A nanobody against an Xre/MbcA/ParS-like antitoxin domain

Our target was an antitoxin Xre/MbcA/ParS-like toxin-binding domain-containing protein from Bacteroidota. The site combined helical surfaces, a short loop and the C-terminal end of the chain shown, mixing hydrophobic side chains with several glutamates.

The target sequence, possibly one domain of the protein: MATIKLKNYKQIIDEIPEVNDFTNVYFYVNRYNIDQKYIKYLDDLSGLKDEIISNWLNITTRTYRNYKTKDVSLKDNTKEHIVLLLSLYKHGIEVFETKEEFEKWLTAPNILLDKKAPMDFLDTVSGLKFIDNRLTAMEYGENV

The starting binder, a 112-residue nanobody: EVQLVESGGGLVQAGGSLRLSCVASGITHGLLFMAWYRQPPGNERDWVATIIKSKIKYADSVKGRFTVSRDNAKNTLYLQMNSLEPEDTATYYCWDIATGIWGQGTLVTVSS

Co-folded model of the target and the binder:
């Protein structure tokens, strides 16, 4: 796994809007150049297989790998999804304190989700928002 | 697979104390998102306490008498129960908020 200097990724993450802040997500995606840098950050941040991330983005694994290595134009829906995934990771790491703990929760079957894993919901915007709401509920100890 | 096993329940006279333990196996979040509930005989489960990271909250009925703690080295959540009253008689459960897994419970009986 490549070790990229964290302060560059930290600048991206610090400005990224929250998943549930729909207006700011829309403006962020339309005002900033969501390019290869964001894909590389998502890839470096996640410890998961390319197949999983490409499935979340609704693209082939080959296309995802091309996005990491080539300067290609991204579709608007893909840009939005990348931003939402990064925002979810920011929130999950904040809640679980580490990426490793967050990803263990993300990948484990969960009885509150009918024994599906939270990662199984991340291929749609609505599923992503649902999982982000679960993170918020955990922060405040709400019943689920 | 996550499993939670409560222990430490038993019969105690009013005014007494008990410490309940909840040993977690397969849990990976360091007991950051845990709660205690209790179910009095013939009643619904009632919330007792929640520990979220460093923040602990208690139900009004137990505040000042019950204390939650955790020992990450032992993967164990504790509920220290002091000044027990007959109304505290219940099966006590720990609950993993992150996964929704419940323990099997440990029975506490407080006699007058």
């Amino acid at each position: 796994m490549a070790t990229i200097k964290l302060k560059n990724y930290k600048q991206i993450i610090d400005e990224i809007p929250e998943v549930n802040d729909f207006t700011n997500v829309y403006f962020y995606v339309n005002r900033y150049n969501i390019d290869q840098k964001y894909i590389k950050y998502l890839d470096d941040l996640s410890g998961l297989k390319d197949e999983i991330i490409s499935n979340w983005l609704n693209i082939t694994t080959r296309t995802y790998r091309n996005y990491k290595t080539k300067d290609v134009s991204l579709k608007d829906n893909t840009k939005e999804h990348i931003v939402l995934l990064l925002s979810l990771y920011k929130h999950g790491i904040e809640v679980f304190e580490t990426k490793e703990e967050f990803e263990k929760w993300l990948t484990a079957p969960n009885i509150l989700l009918d024994k599906k894993a939270p990662m199984d919901f991340l291929d749609t915007v609505s599923g992503l928002k649902f999982i982000d709401n679960r993170l918020t509920a955990m922060e405040y100890g709400e019943n689920v | 697979e996550v499993q939670l096993v409560e222990s430490g329940g038993g019969l105690v006279q009013a005014g007494g104390s008990l410490r309940l333990s909840c040993v977690a196996s397969g849990i990976t979040h360091g007991l950051l998102f845990m709660a205690w509930y209790r179910q009095p005989p013939g009643n619904e489960r009632d919330w007792v306490a929640t520990i979220i990271k460093s923040k602990i909250k208690y139900a009004d009925s137990v505040k000042g008498r019950f204390t939650v703690s955790r020992d990450n080295a032992k993967n164990t959540l504790y509920l220290q129960m002091n000044s027990l009253e007959p109304e505290d008689t219940a099966t006590y459960y720990c609950w993993d908020i992150a996964t929704g897994i419940w323990g099997q419970g440990t029975l506490v009986t407080v006699s007058s």

Every structure and outcome here came from computation, and no affinity was measured. Residues are numbered sequentially along each chain, without an antibody scheme.

At the outset, the binder's CDR1 lay against target Val95, Phe96, Lys104 and Met138. CDR2 reached from target Glu94 to Glu139 and Gly141, and CDR3 met Trp105, Asn110, Ile111 and Met138. Each design was made from the best one so far, which we will call the parent sequence, and compared with it.

1. I52T+S54K+I101V on the binder sent predicted binding up relative to the start. In CDR2, Ile52 had rested against target Glu139 and Gly141, whereas the smaller, polar threonine hydrogen-bonded to the Glu139 backbone. Ser54 had lacked a steady partner, but lysine reached far enough for a salt bridge with target Glu139 and a hydrogen bond to Tyr140. In CDR3, Val101 kept the contact with target Ile111, while elsewhere binder Lys53 lost its hold on Val95. The new polar contacts plausibly helped, though no single change could be credited. This became the parent sequence.

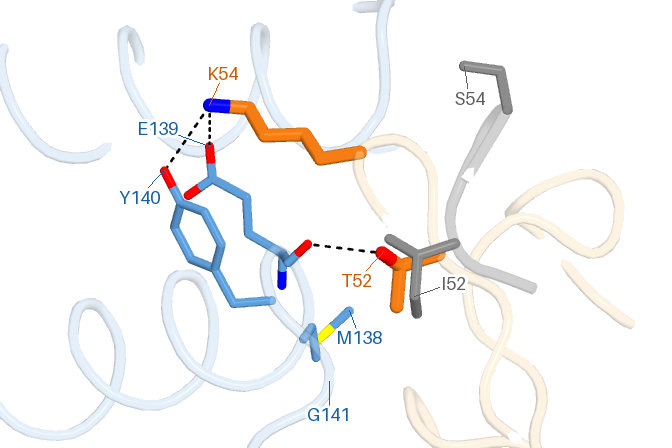
I52T and S54K beside target Glu139 and Tyr140, with old side chains gray, new ones orange and target residues blue. In every panel, a dashed line is a polar contact in that particular model; the text counts only contacts that most of the models share.

2. T52L+K54S was likely, relative to the parent sequence, to be highly detrimental to binding. It removed the hydroxyl at binder position 52 and the lysine that had paired with target Glu139. The nanobody could no longer be placed reliably, so we can only infer that those polar groups were missed.

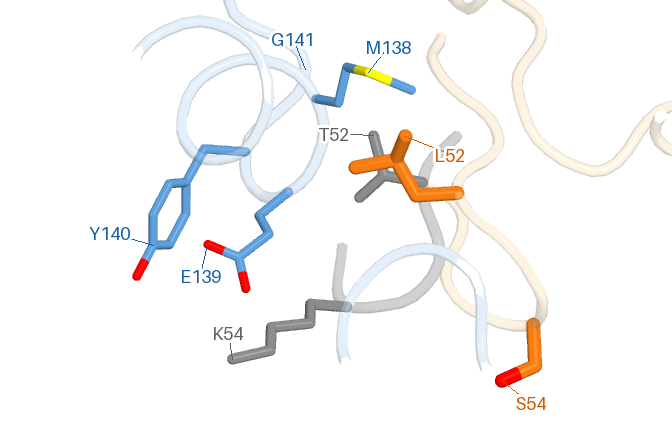
T52L and K54S near the target stretch from Met138 to Gly141.

3. Against the target, the W95R+A98R form was predicted to perform far worse than the parent sequence. In CDR3, Trp95 had only grazed target Leu112 and Asn143, while Ala98 had sat against Met138, its backbone bonded to Trp105 and Asn110. No trustworthy arrangement emerged. A long, charged side chain may not have fitted where alanine did, but losing the tryptophan could also have mattered.

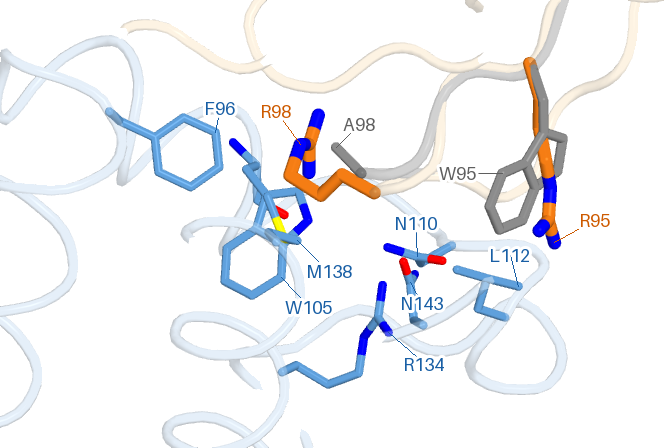
W95R and A98R laid onto the earlier design's pose, with target Trp105, Asn110, Leu112 and Met138.

4. With I97R, affinity for the target was expected to increase. Ile97 in CDR3 had leaned on target Met138 and used its backbone to bond with Arg134. Arginine instead hydrogen-bonded to the Met138 backbone. That residue lay near the end of a helix, where carbonyl oxygens are often free, which may explain why a long hydrogen-bond donor suited it. Binder Thr28 also gained a bond to target Glu101, although Lys54 lost its links to Glu139 and Tyr140. The change was carried forward.

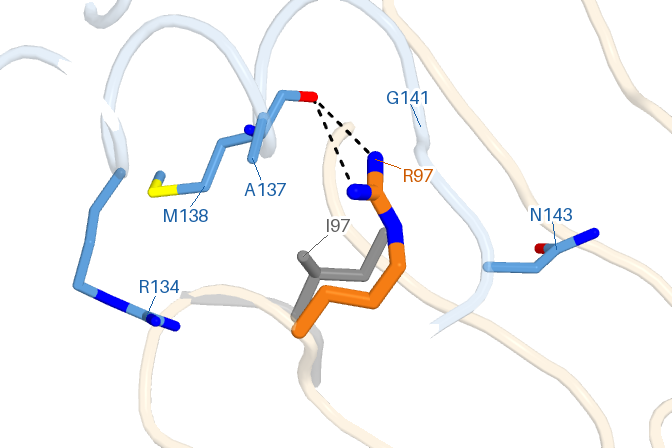
I97R among target Arg134, Ala137, Met138, Gly141 and Asn143.

5. F33L+K53Y+G100Y on the binder brought predicted binding sharply down. Phe33 in CDR1 had covered the hydrophobic patch of target Val95, Phe96 and Met138. Binder Lys53 had bonded to the backbone of target Glu94 and Val95, and Gly100 had skimmed the loop around Ile111. Less coverage, a lost amine or added bulk could each have hurt, but the modelled complex was too uncertain to say which.

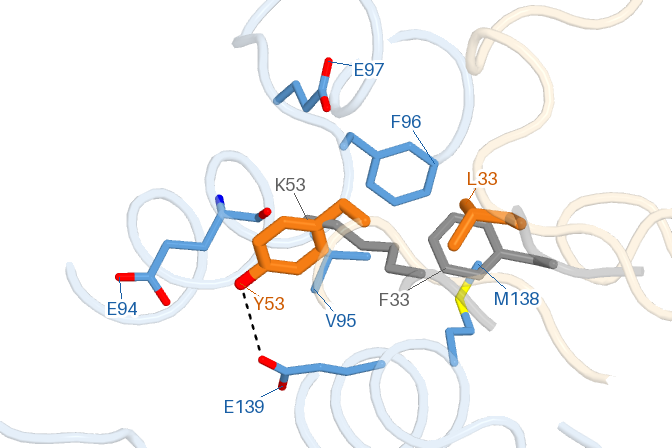
F33L and K53Y with target Glu94, Val95, Phe96 and Met138.

6. K53L+R97T was computed to be strongly detrimental to binding. Binder Leu53 lay against target Val95 and Glu97, but its side chain could not donate lysine's hydrogen bonds. The short Thr97 only brushed the target, losing arginine's bond to the Met138 backbone. Both changes thus gave up bonds to the target's main chain, a plausible shared reason for the drop.

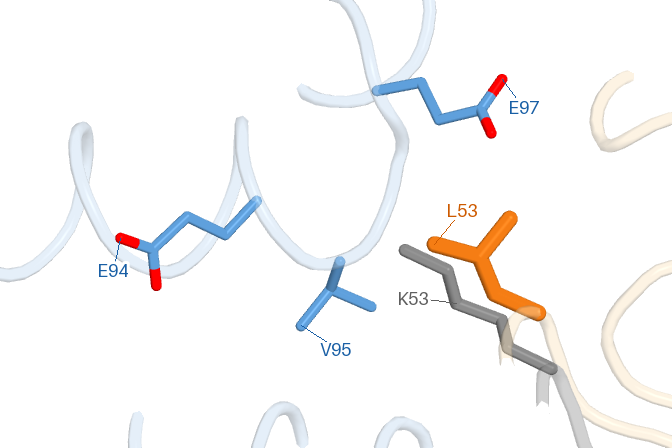
K53L next to target Glu94, Val95 and Glu97.

7. The T52N+K54A form performed worse than the parent sequence in the predictions. In that parent, binder Thr52 and Lys54 had touched the target only lightly. Asn52 actually gained a bond to the target's Glu139 backbone and contact with Gly141, but Ala54 had no steady partner, and binder Lys57 lost its bond to the Tyr140 backbone. Those losses, or the reduced positive charge near an acidic surface, may have outweighed the gain.

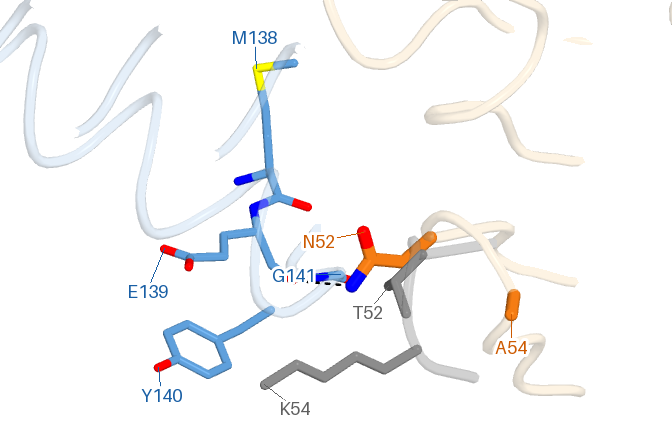
T52N and K54A alongside target Glu139, Tyr140 and Gly141.

8. With T50M+K53L+R97P, affinity was expected to fall steeply. Thr50 in CDR2 had sat against target Gly141, while binder Lys53 and Arg97 had bonded to the target's backbone. Neither leucine nor proline has a side-chain donor, and proline also constrains a loop. With no dependable placement of the binder, these remained possible explanations only.

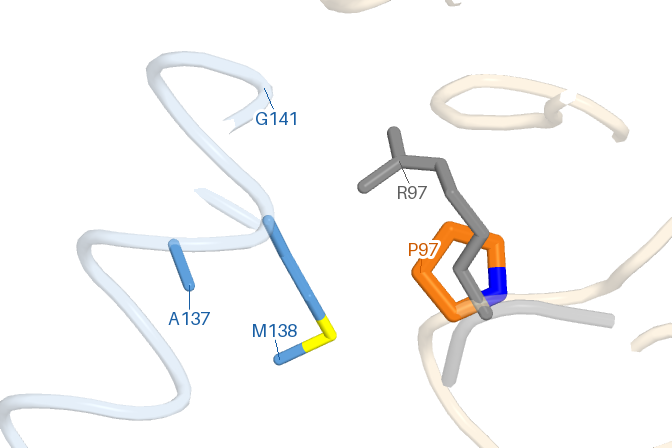
R97P with target Ala137, Met138 and Gly141.

9. T99R+G100M+V101L in the binder's CDR3 took modelled binding far below that of the parent sequence. Thr99 had paired backbone to backbone with target Ile111, whereas Arg99 formed a salt bridge with target Glu101. Binder Met100 remained peripheral, Leu101 lacked valine's contact with Ile111, and Arg97 lost its bond to Met138. CDR1 contacts were rearranged too. Apparently a new salt bridge could not make up for loosening CDR3 from the target loop.

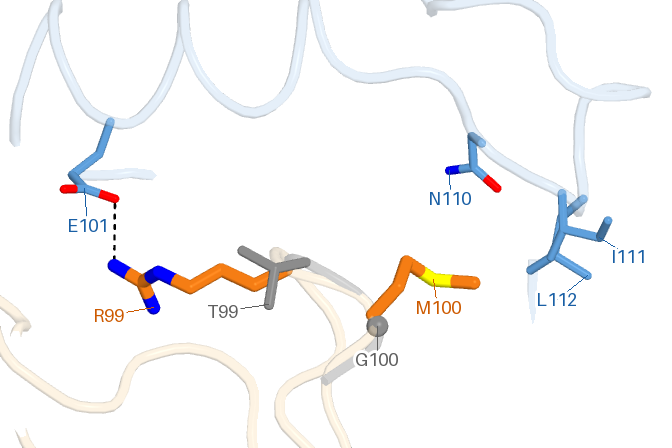
T99R and G100M near target Glu101 and Ile111, with the old binder laid onto the new pose.

10. T28E+H29Y+G100M was predicted to be very damaging to binding. In CDR1, Thr28 had hydrogen-bonded to target Glu101 and touched Lys104, while His29 had rested on Phe96. The variant had no convincing bound position. A glutamate facing target Glu101 could have been repelled, and larger side chains at binder positions 29 and 100 could have been hard to accommodate.

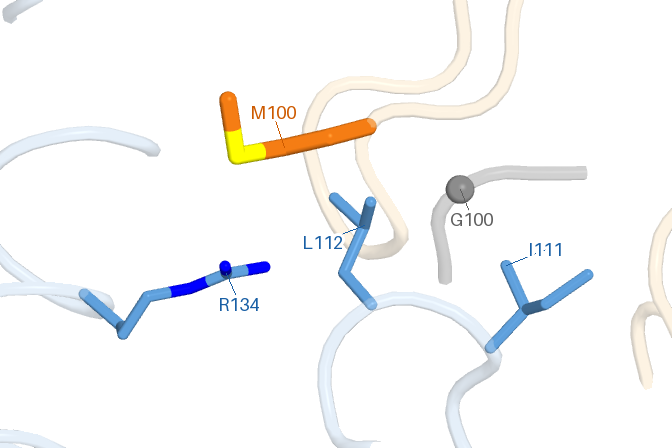
G100M beside target Ile111, Leu112 and Arg134.

11. Against the target, the T28I+V101L form was predicted to perform better than the parent sequence. The local contacts did not explain this: binder Ile28 gave up threonine's contacts with target Glu101 and Lys104, and Leu101 simply stayed on Ile111. Farther away, framework Tyr37 gained packing and a hydrogen bond with target Val144, and binder Thr52 bonded to Glu139. Meanwhile binder Phe33 left target Phe96, and Lys57 lost its bond to Tyr140. The benefit may have come from this resettling, and both changes entered the parent sequence.

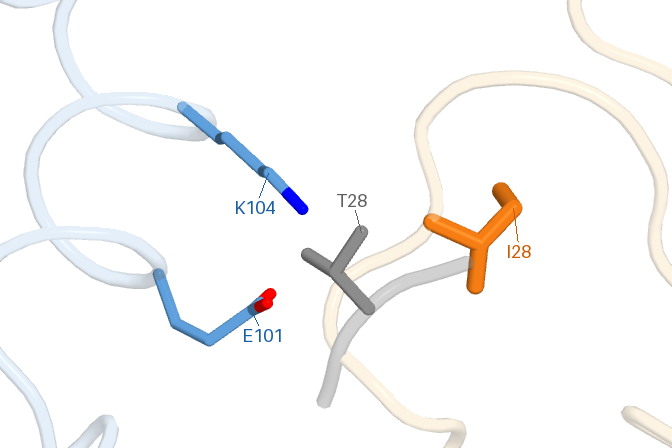
T28I with target Glu101 and Lys104.

12. With K57T, affinity for the target was expected to decrease. Lys57 in CDR2 had by now only grazed target Asn143, and threonine made no lasting contact. Binder Phe33 regained target Phe96, but Tyr37 lost Val144 and Thr52 lost its bond to Glu139. The lysine may therefore have helped indirectly, through its charge or by supporting nearby contacts.

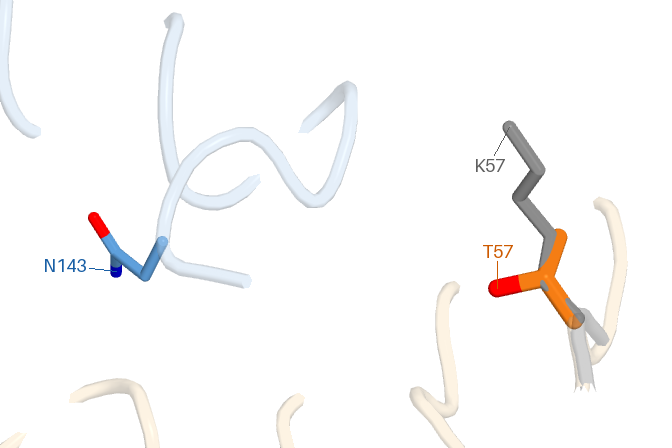
K57T near target Asn143.

13. I27F+R97I on the binder moved predicted binding down. In this parent sequence, Arg97 had bonded to the backbones of target Ala137, Met138 and Gly141, and also to Asn143. Isoleucine exchanged that network for its earlier contacts with Arg134 and Met138. In CDR1, Phe27 kept target Lys104 and added Glu101, while framework Trp47 lost Asn143. The result agreed with the fourth design's preference for arginine, although Phe27 may have contributed.

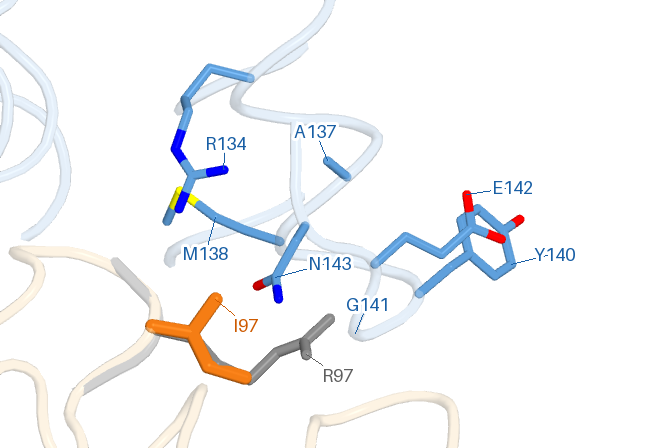
R97I among target Arg134, Ala137, Met138, Gly141 and Asn143.

14. T52L was likely, by prediction, to be detrimental to binding. Binder Thr52 had both packed against and hydrogen-bonded to target Glu139, whereas leucine made only glancing contact. The backbones of neighbouring binder Lys53 and Lys54 also lost their bonds to Glu139. This single change suggested that a small hydroxyl-bearing residue let the whole CDR2 turn gather around the glutamate.

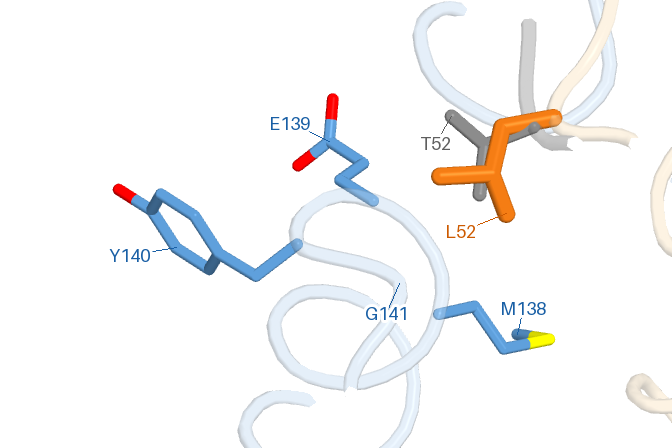
T52L beside target Met138 and Glu139.

15. The K54R form performed worse than the parent sequence in the calculations. Binder Arg54 retained lysine's contacts with target Glu139 and Tyr140, and added a salt bridge to the former and packing against the latter. The contacts did not explain the decline, a reminder that a richer-looking interface need not be favored.

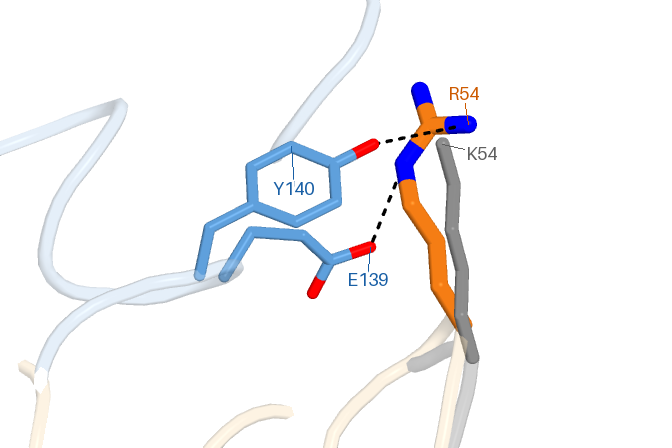
K54R with target Glu139 and Tyr140.

16. With T52R+R97Y+L101F, affinity was expected to drop greatly. Binder Arg52 bonded to the backbones of target Glu139 and Tyr140, but Lys53 and Lys54 lost their own backbone bonds to Glu139. Binder Tyr97 scarcely met the target, forfeiting arginine's network, while Phe101 stayed on target Ile111. Disturbing both polar anchors together probably accounted for much of the loss.

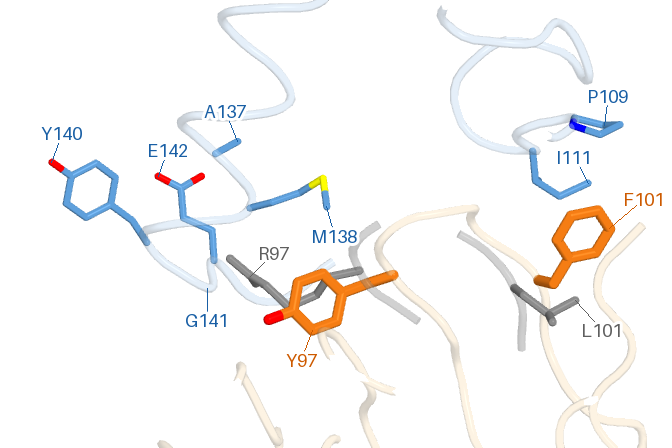
R97Y and L101F with target Ile111, Ala137, Met138 and Gly141.

17. W95F+G100A on the binder sent predicted binding far down. Both CDR3 positions had made only faint contact, and both gained packing, Phe95 on target Val144 and Ala100 on Leu112. However, the nanobody shifted, bringing its Ile28 against target Lys104 and Trp105, while its Thr52 lost Glu139 and Tyr37 stopped packing on Val144. The original tryptophan, the glycine or both may have helped set the binder's orientation.

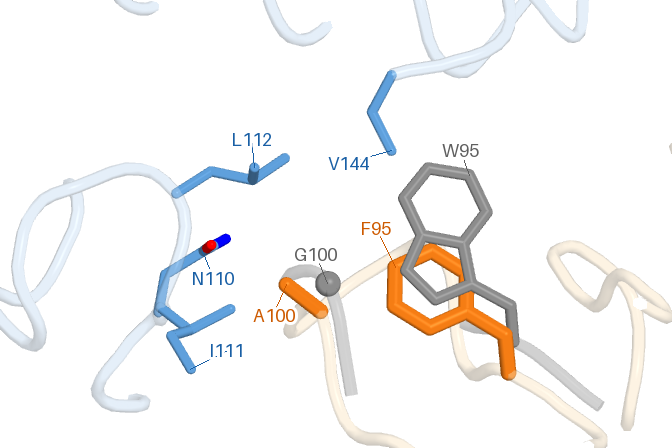
W95F and G100A near target Ile111, Leu112 and Val144.

The best design overall was the eleventh, which carried T28I+I52T+S54K+I97R+I101L relative to the start. It was predicted to be far better than the starting nanobody, with moderate confidence in its modelled interface.

Its sequence: EVQLVESGGGLVQAGGSLRLSCVASGIIHGLLFMAWYRQPPGNERDWVATITKKKIKYADSVKGRFTVSRDNAKNTLYLQMNSLEPEDTATYYCWDRATGLWGQGTLVTVSS

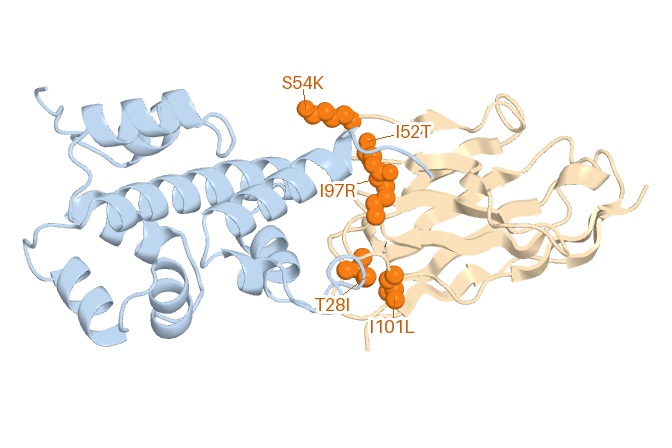
The whole final complex, with the target pale blue, the binder pale orange and side chains that differ from the start as orange spheres.

So what did this target want from a binder? The predictions favored well-placed hydrogen-bond donors around its C-terminal end. The clearest were binder Arg97, long enough to reach the target backbone at Ala137, Met138 and Gly141, and the small, polar Thr52 beside Glu139. Lysine was preferred to arginine at binder position 54 and to threonine at 57. Binder Lys53 bonded to the backbone of target Glu94 and Val95, though it was never changed alone.

Around those polar contacts, the favored design kept binder Phe33 on target Val95 and Met138, His29 and Leu32 on Phe96, and framework Tyr37 and Trp47 on the target's tail. In CDR3, the backbones of Ala98 and Thr99 held the target loop from Asn110 to Leu112, with an aliphatic side chain at binder position 101 against Ile111.

The predictions disfavored replacing the donors at binder positions 52 and 97 with hydrophobic side chains. Designs that replaced binder Lys53 or Trp95, or enlarged Ala98 or Gly100, also fared much worse, although always with several changes at once. Above all, the predictions favored preserving the hydrogen-bond networks of CDR2 and CDR3 over adding a salt bridge or extra packing at their expense.